User: My target is ribosome-binding factor A from Malacoplasma penetrans: MKHMSNVKIERYESIIKDLISHAITTLVYDDLIKQATVHYVTLSKDKSIAKVYISCYDKTIIDKILKKINGASGFFRTILAKNLNLRKAPAIVFLNDESIDKIDEINSLLEQIKGK

The starting design is an 85-residue minibinder: PSPRMMRQFERIIRKLEREAKRQGFDEDNIRYIVRWARRIVRNPERARMTKEDVKRIKKIFREEPDFFELIKKMLEEIVEVVRAN

A model of the two together, with the target as the first chain:
Amino acid sequence: MKHMSNVKIERYESIIKDLISHAITTLVYDDLIKQATVHYVTLSKDKSIAKVYISCYDKTIIDKILKKINGASGFFRTILAKNLNLRKAPAIVFLNDESIDKIDEINSLLEQIKGK
Amino acid sequence: PSPRMMRQFERIIRKLEREAKRQGFDEDNIRYIVRWARRIVRNPERARMTKEDVKRIKKIFREEPDFFELIKKMLEEIVEVVRAN
């Protein structure tokens, strides 16, 4: 179980993930932005910044998606402002979720451990 | 694994733990990685990440990205021990 001070932050992170995922699915019509999948959200301790980690199936266009979706961050921030009980909605920064590639490297090493 | 191999594995795992503490990584994250690594070396032929491991380790990589290099180095050293035997 995580430190008690982190429980409230984790609840906001989950809510933000769901709100942004839902907005991408139902409210956004841009062909590039709709290809984004939200995997993880981190919220700073002062709740001023939400980092939203995304991926897409076609890795060759992730940078184009990031440019476009970050250009629309104000739209997503407005959704957070309406749906979060916070004095000021966090600024939103969308990032490539590099953890997926890191997990692939770990799996490769585990296969080497097994493959003796 | 042989008692000698297990001593080598334990030395490798404790090296990661010491360095992770020195670099100031989260203690709960360090504890998780150490437990996971011990599961791996007990049964190297069945080394894997469970679905829960993948979820937790992804979170570690997002929150503490520099921890990845330590974990990678640890696993590389474990590979070396396995290959030597």
């Amino acid at each position: 179980m995580k430190h008690m001070s982190n429980v409230k932050i984790e609840r906001y992170e989950s809510i933000i993930k769901d709100l942004i995922s839902h907005a991408i699915t139902t409210l956004v019509y841009d062909d590039l932005i709709k290809q984004a999948t939200v995997h993880y959200v981190t919220l700073s301790k002062d709740k001023s910044i939400a980092k939203v980690y995304i991926s897409c199936y076609d890795k060759t266009i992730i940078d184009k998606i990031l440019k476009k979706i970050n250009g629309a961050s104000g739209f997503f921030r407005t959704i957070l402002a309406k749906n979060l009980n916070l004095r000021k909605a966090p600024a939103i920064v969308f990032l490539n979720d590099e953890s997926i590639d890191k997990i692939d490297e770990i799996n490769s090493l585990l296969e080497q451990i097994k493959g003796k | 694994p042989s008692p000698r191999m297990m001593r080598q594995f334990e030395r490798i795992i404790r090296k990661l733990e010491r360095e992770a503490k020195r670099q100031g990584f989260d203690e709960d994250n360090i504890r998780y990685i150490v437990r996971w690594a011990r599961r791996i070396v007990r049964n190297p032929e069945r080394a894997r990440m469970t679905k829960e491991d993948v979820k937790r380790i992804k979170k570690i990589f997002r929150e503490e990205p520099d921890f990845f290099e330590l974990i990678k180095k640890m696993l590389e050293e474990i590979v070396e021990v396995v290959r030597a035997n």

How does it sit on the target?

Reply: The binder's helices 2, 3 and 4, with the loop before helix 3, cradle a target helix whose hydrophobic face is Ile103, Ile106, Leu109, Leu110 and Ile113. Binder helix 3 also reaches Tyr40 and Tyr53 on the target's strands and Asp97 in a target loop. Every structure and binding effect discussed here is a computational prediction, not a measurement. Each trial edits the incumbent, the best design so far, and is compared with it.

User: Binder Ile78, in helix 4, rests against target Ile113. Any binding penalty from Ile78Thr?

Reply: None is predicted, and no bonus either. The smaller, more polar threonine still meets target Ile113, though binder Phe68 loses touch with target Ile106. The starting design remains the incumbent.

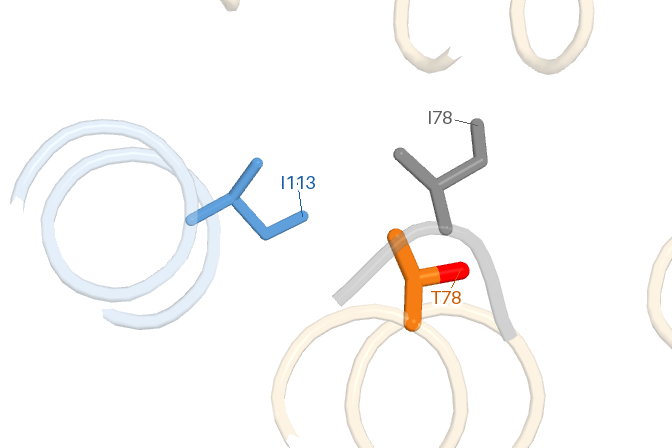
Ile78Thr beside target Ile113, with the old side chain gray, the new one orange and target residues blue. In every panel, a dashed line is a polar contact in that particular model; the text follows the consensus of the predictions, so the two can differ.

User: Binder Arg62, in helix 3, lies against target Tyr40 and Tyr53, with a salt bridge to Asp97 and a hydrogen bond to Ser99. What is the expected effect of Arg62Tyr?

Reply: It is expected to enhance binding, and is carried forward. Tyrosine fits against all four target residues, hydrogen-bonds to Asp97 and Ser99, and adds a backbone hydrogen bond with Tyr53. Its ring probably suits the aromatic patch while its hydroxyl serves the polar rim, outweighing the lost salt bridge. Elsewhere, binder Met49 leaves target Ile103, and binder Glu63 now lies near target Glu13.

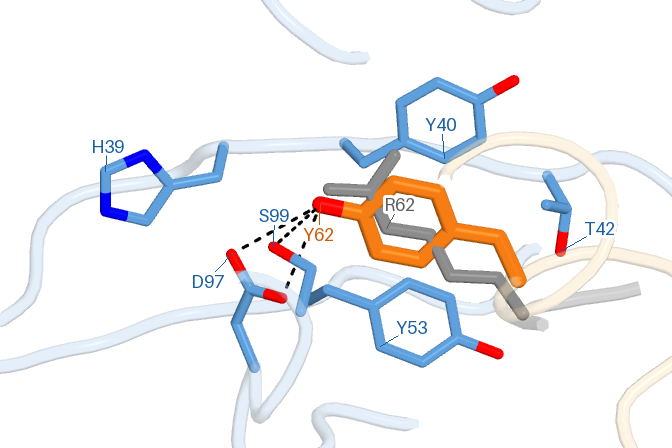
Arg62Tyr among target Tyr40, Tyr53, Asp97 and Ser99.

User: Binder Lys58, in helix 3, touches target Ser99 and Ile103. Is Lys58Ala likely to harm binding?

Reply: Yes, it is predicted to be harmful, so lysine stays. Alanine still meets target Ile103 but falls short of Ser99, suggesting that lysine's long side chain supplies useful packing.

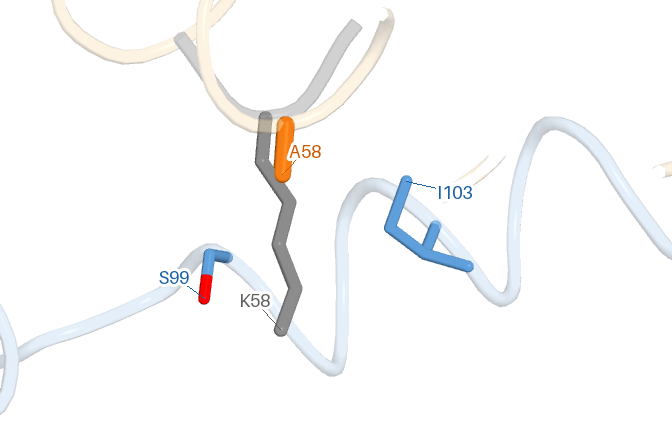
Lys58Ala with target Ser99 and Ile103.

User: Binder Arg46, in the loop, only grazes target Lys114. Good or bad for binding: Arg46Trp?

Reply: Neither, by prediction, and the incumbent stands. Tryptophan makes equally little contact, so its large ring apparently finds nothing to settle against.

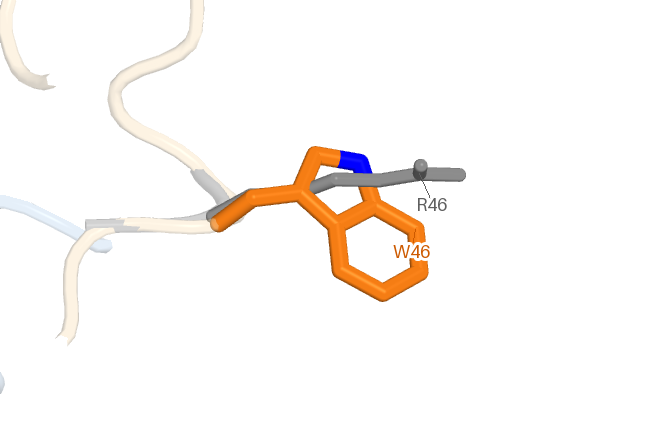
Arg46Trp, with no target residue close enough to be drawn.

User: Binder Glu63, in helix 3, hydrogen-bonds to target Tyr40 and sits near target Glu13. Is the Glu63Arg variant a stronger or weaker binder than the incumbent?

Reply: Stronger, as computed, so the edit joins Arg62Tyr in the incumbent. Arginine keeps the hydrogen bond to target Tyr40 and forms a salt bridge with Glu13. The likely reason for the gain is that repulsion between two acids becomes attraction.

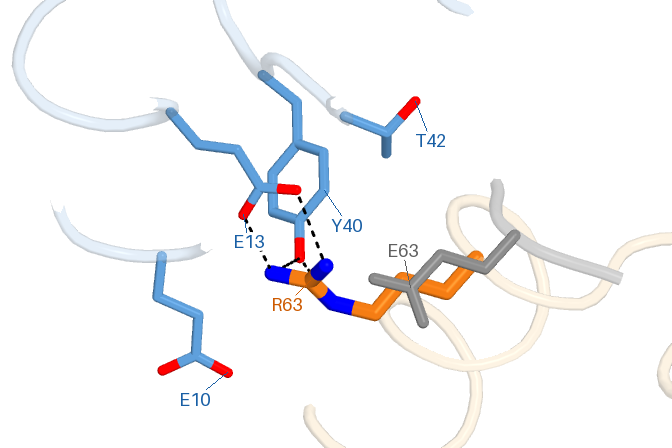
Glu63Arg with target Glu10, Glu13, Tyr40 and Thr42.

User: Binder Glu45, in the loop, just brushes target Lys114. Any binding penalty from Glu45Asp?

Reply: The predictions show neither penalty nor bonus, so glutamate stays. The shorter acid keeps the same charge and remains on the fringe, although binder Ala47 gains contact with target Lys114.

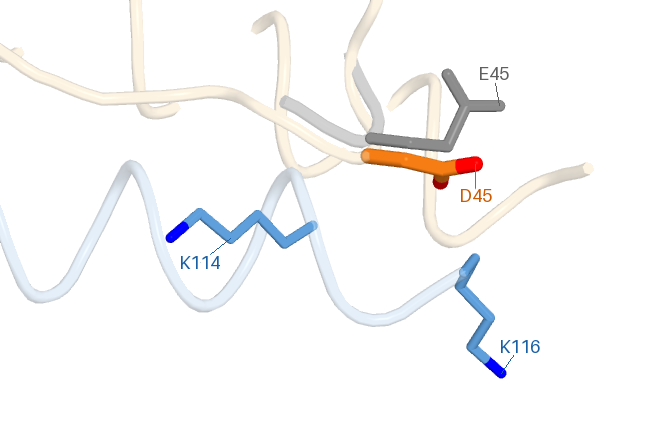
Glu45Asp near target Lys114 and Lys116.

User: Binder Glu76, in helix 4, leans on target Leu109. In short, what should Glu76Ile do to binding?

Reply: It is expected to have essentially no effect, and is not kept. Isoleucine touches the same leucine. A hydrophobic partner might seem a better match, and the contacts do not explain why it brings no gain.

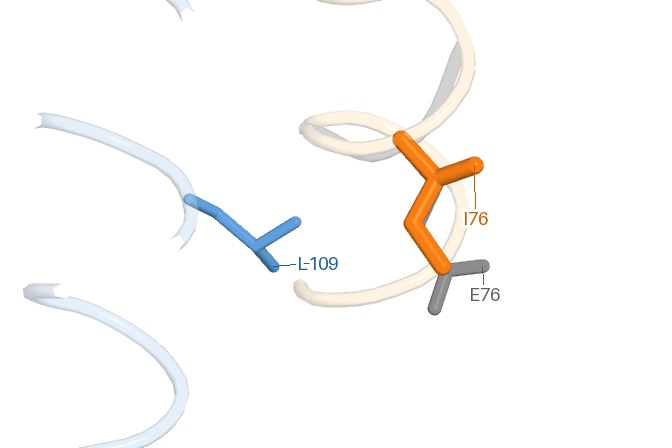
Glu76Ile beside target Leu109.

User: Binder Ile40, in helix 2, meets target Leu110 and Ile113. Is Ile40Val likely to be harmful?

Reply: No, it is predicted to be neutral, leaving the incumbent unchanged. Valine reaches both target residues, which may be why the trim is tolerated even though binder Trp36 loses contact with target Ile106.

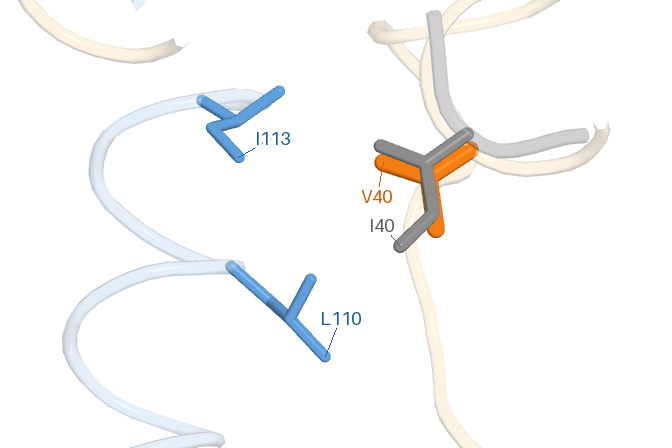
Ile40Val with target Leu110 and Ile113.

User: Binder Arg48, in the loop, scarcely reaches target Leu110. Is Arg48Leu good or bad for binding?

Reply: Neither good nor bad in the predictions, so arginine stays. The new leucine also only skims target Leu110, probably too lightly to bury much hydrophobic surface.

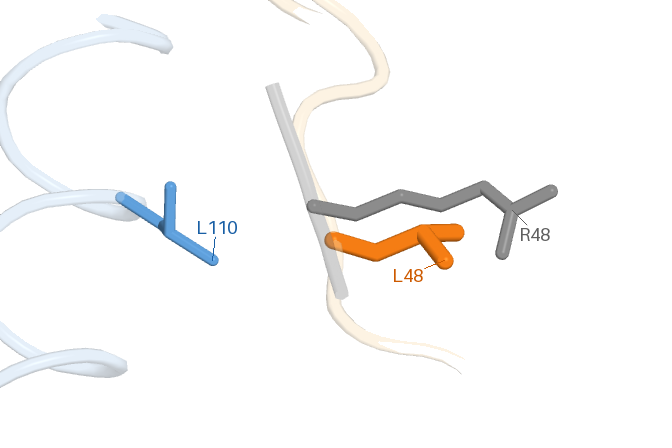
Arg48Leu near target Leu110.

User: Binder Phe61, in helix 3, now lies against target Glu98, Ser99 and Lys102. Does Phe61Lys make a stronger or weaker binder?

Reply: A weaker one, as modelled, and the edit is dropped. Lysine keeps target Ser99 and Lys102 but loses Glu98. Binder Met49 also parts from target Asn107 and Leu110, and binder Val54 from target Ile103. Removing the ring seems to loosen the packing, and a positive charge beside target Lys102 may add to the cost.

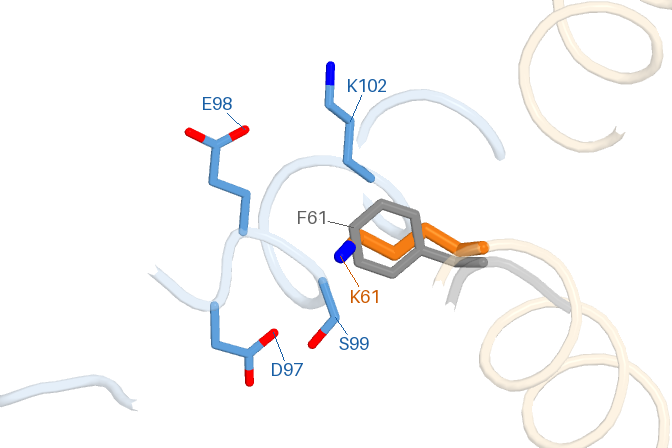
Phe61Lys with target Asp97, Glu98, Ser99 and Lys102.

User: Binder Arg63 has its salt bridge to target Glu13 and hydrogen bond to target Tyr40. Any penalty from Arg63Ile?

Reply: Yes, a predicted binding penalty, so arginine stays. Isoleucine makes no lasting target contact, and packing along the target helix shifts, with both gains and losses. The likeliest cause is that a short, nonpolar side chain can replace neither polar interaction.

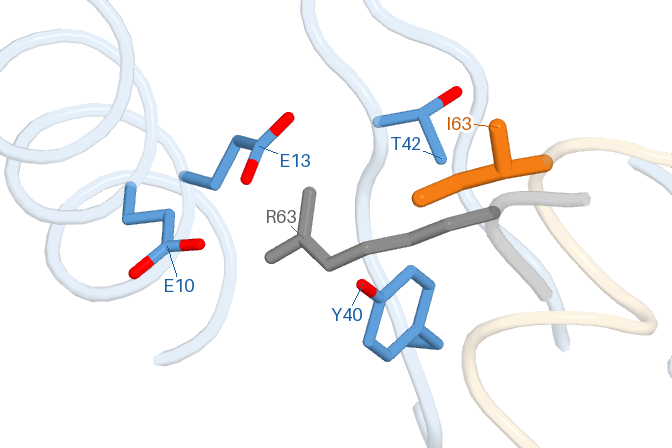
Arg63Ile with target Glu10, Glu13, Tyr40 and Thr42.

User: Starting from those same contacts with target Glu13 and Tyr40, what is the expected effect of Arg63Lys?

Reply: No real change in binding is expected, and the incumbent keeps arginine. Lysine preserves the salt bridge to target Glu13 without the hydrogen bond to Tyr40. Since glutamate has that hydrogen bond and fares worse than arginine, positive charge appears to be what matters here.

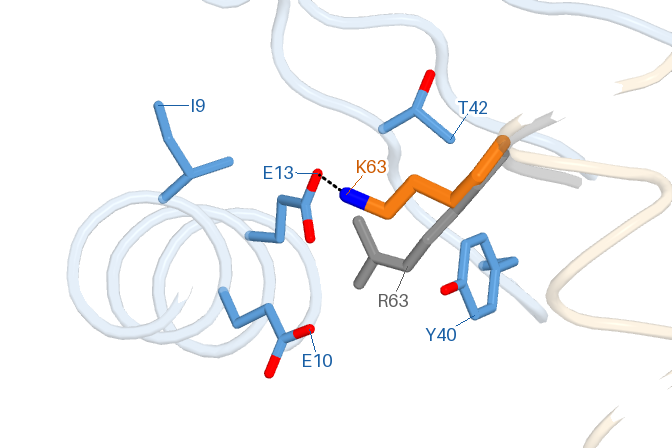
Arg63Lys with target Ile9, Glu10, Glu13, Tyr40 and Thr42.

User: Binder Tyr62 nestles against target Tyr40, Tyr53, Asp97 and Ser99, hydrogen-bonding to the last two. Is Tyr62Gly likely to harm binding?

Reply: Yes, and the predicted loss is large, so tyrosine stays. Glycine hardly reaches the two target tyrosines and makes neither hydrogen bond, while binder Arg63 loses its bond to target Tyr40. The edit probably empties a key site, and glycine's flexibility may also destabilize helix 3.

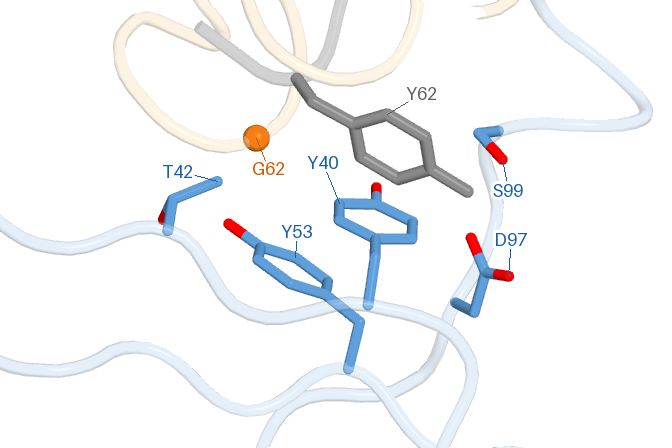
Tyr62Gly among target Tyr40, Thr42, Tyr53, Asp97 and Ser99.

User: Back to binder Phe61, which touches target Glu98, Ser99 and Lys102. Good or bad for binding: Phe61Trp?

Reply: Good, according to the predictions, and it enters the incumbent. Tryptophan holds those contacts and extends to target Tyr53, while binder Met49 regains target Ile103. The larger ring plausibly bridges the target's helix and strand. Together with the lysine result, this suggests that the site rewards a broad aromatic surface.

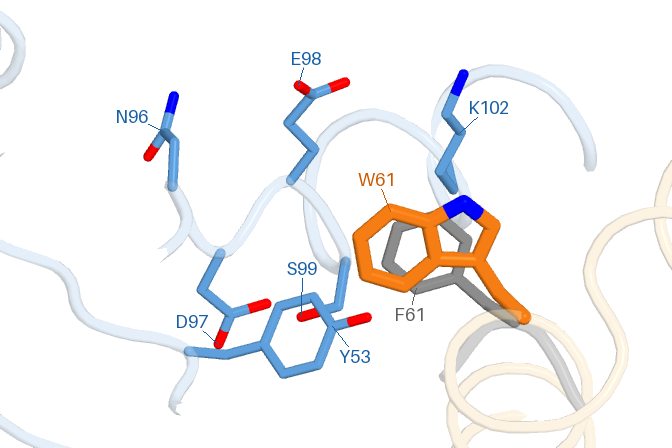
Phe61Trp with target Tyr53, Glu98, Ser99 and Lys102.

User: Binder Ala47, in the loop, touches target Leu110 and has a backbone hydrogen bond with target Lys114. Is the Ala47Leu variant stronger or weaker than the incumbent?

Reply: Neither; its computed binding is about on par, and alanine stays. Leucine keeps target Leu110 but loses the hydrogen bond, and binder Met49 slips off target Ile103 and Asn107. Any benefit from the added bulk may be offset by those losses.

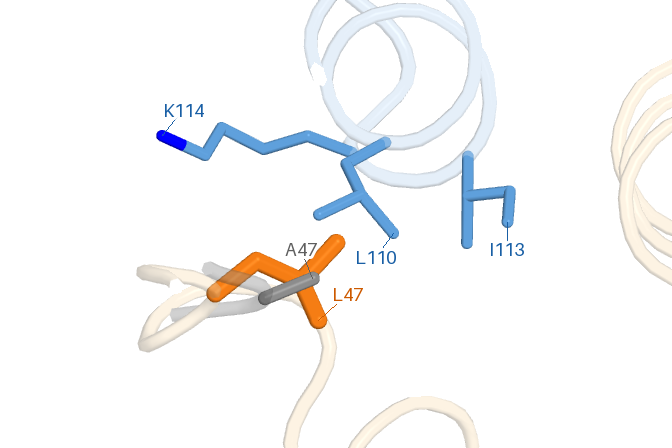
Ala47Leu with target Leu110, Ile113 and Lys114.

User: Binder Ile78 still rests on target Ile113. Any binding penalty from Ile78Val?

Reply: None is expected, nor any bonus, so isoleucine stays. Valine maintains the contact, as threonine does, suggesting that a smaller branched side chain is enough at this spot in helix 4.

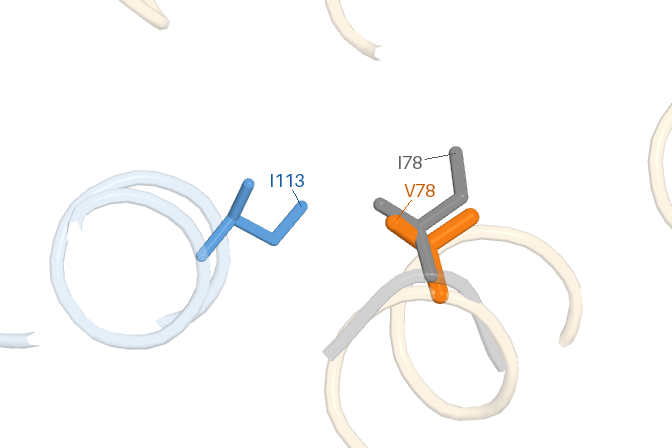
Ile78Val beside target Ile113.

User: Binder Glu45 has only its glancing contact with target Lys114. What effect is expected from Glu45Leu?

Reply: Essentially none is predicted, and the edit is not kept. Leucine is just as peripheral. With either acid or a hydrophobic residue faring alike, this loop position probably contributes little.

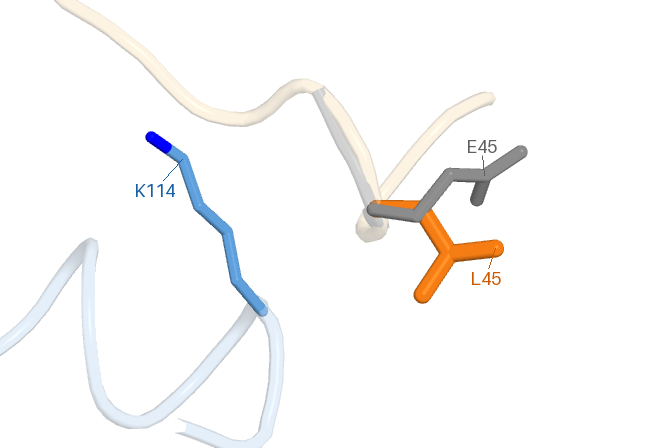
Glu45Leu near target Lys114.

User: Binder Val79, in helix 4, sits against target Gln112 and Ile113. Is Val79Ile likely to be harmful?

Reply: No, it is modelled as neutral, and the incumbent stands. Isoleucine keeps both contacts and adds target Leu109, but binder Glu76 loses that same leucine, so the packing may simply be redistributed.

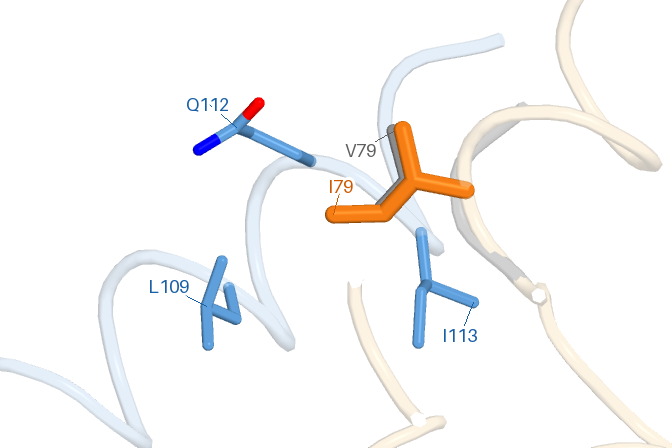
Val79Ile with target Leu109, Gln112 and Ile113.

User: Which design is best overall?

Reply: The one carrying Phe61Trp + Arg62Tyr + Glu63Arg, three neighbors in helix 3. It is predicted to bind far better than the starting design, and its interface is modelled with confidence.

Its sequence is: PSPRMMRQFERIIRKLEREAKRQGFDEDNIRYIVRWARRIVRNPERARMTKEDVKRIKKIWYREPDFFELIKKMLEEIVEVVRAN

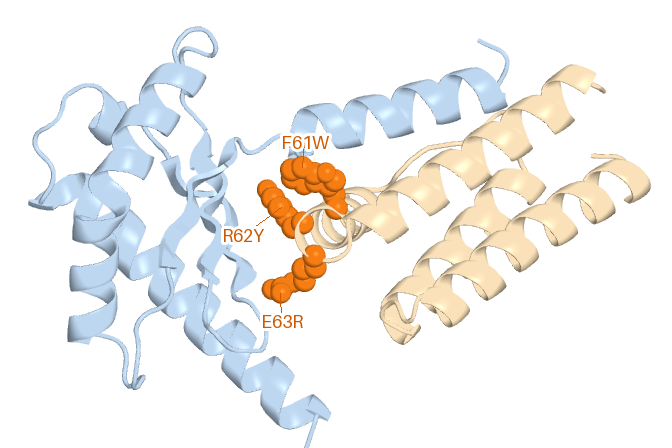
The final complex, with the target pale blue, the binder pale orange and the side chains of Phe61Trp + Arg62Tyr + Glu63Arg as orange spheres.

User: What does this target want from a binder?

Reply: The predictions favor a hydrophobic cradle for the target helix from Ile103 to Ile113, supplied by binder residues including Trp36, Ile40, Met49, Val54, Ile57, Phe68, Leu75, Ile78 and Val79. Alongside it, binder Lys72 pairs with target Glu105, and binder Arg83 hydrogen-bonds to target Gln112. Much of this cradle is untested, and the edits at binder positions 40, 45 to 48, 76, 78 and 79 leave predicted binding about the same.

The clearest preferences lie in binder helix 3. Position 61 favors a large aromatic that spans target Tyr53 and Lys102. Position 62 favors tyrosine, which meets the target's two strand tyrosines and hydrogen-bonds to its Asp97 and Ser99. Position 63 favors a long, positive side chain, arginine or lysine, facing target Glu13, and position 58 does better with lysine's reach to target Ser99. The predictions argue against alanine at 58, lysine at 61, glutamate or isoleucine at 63 and, above all, glycine at 62.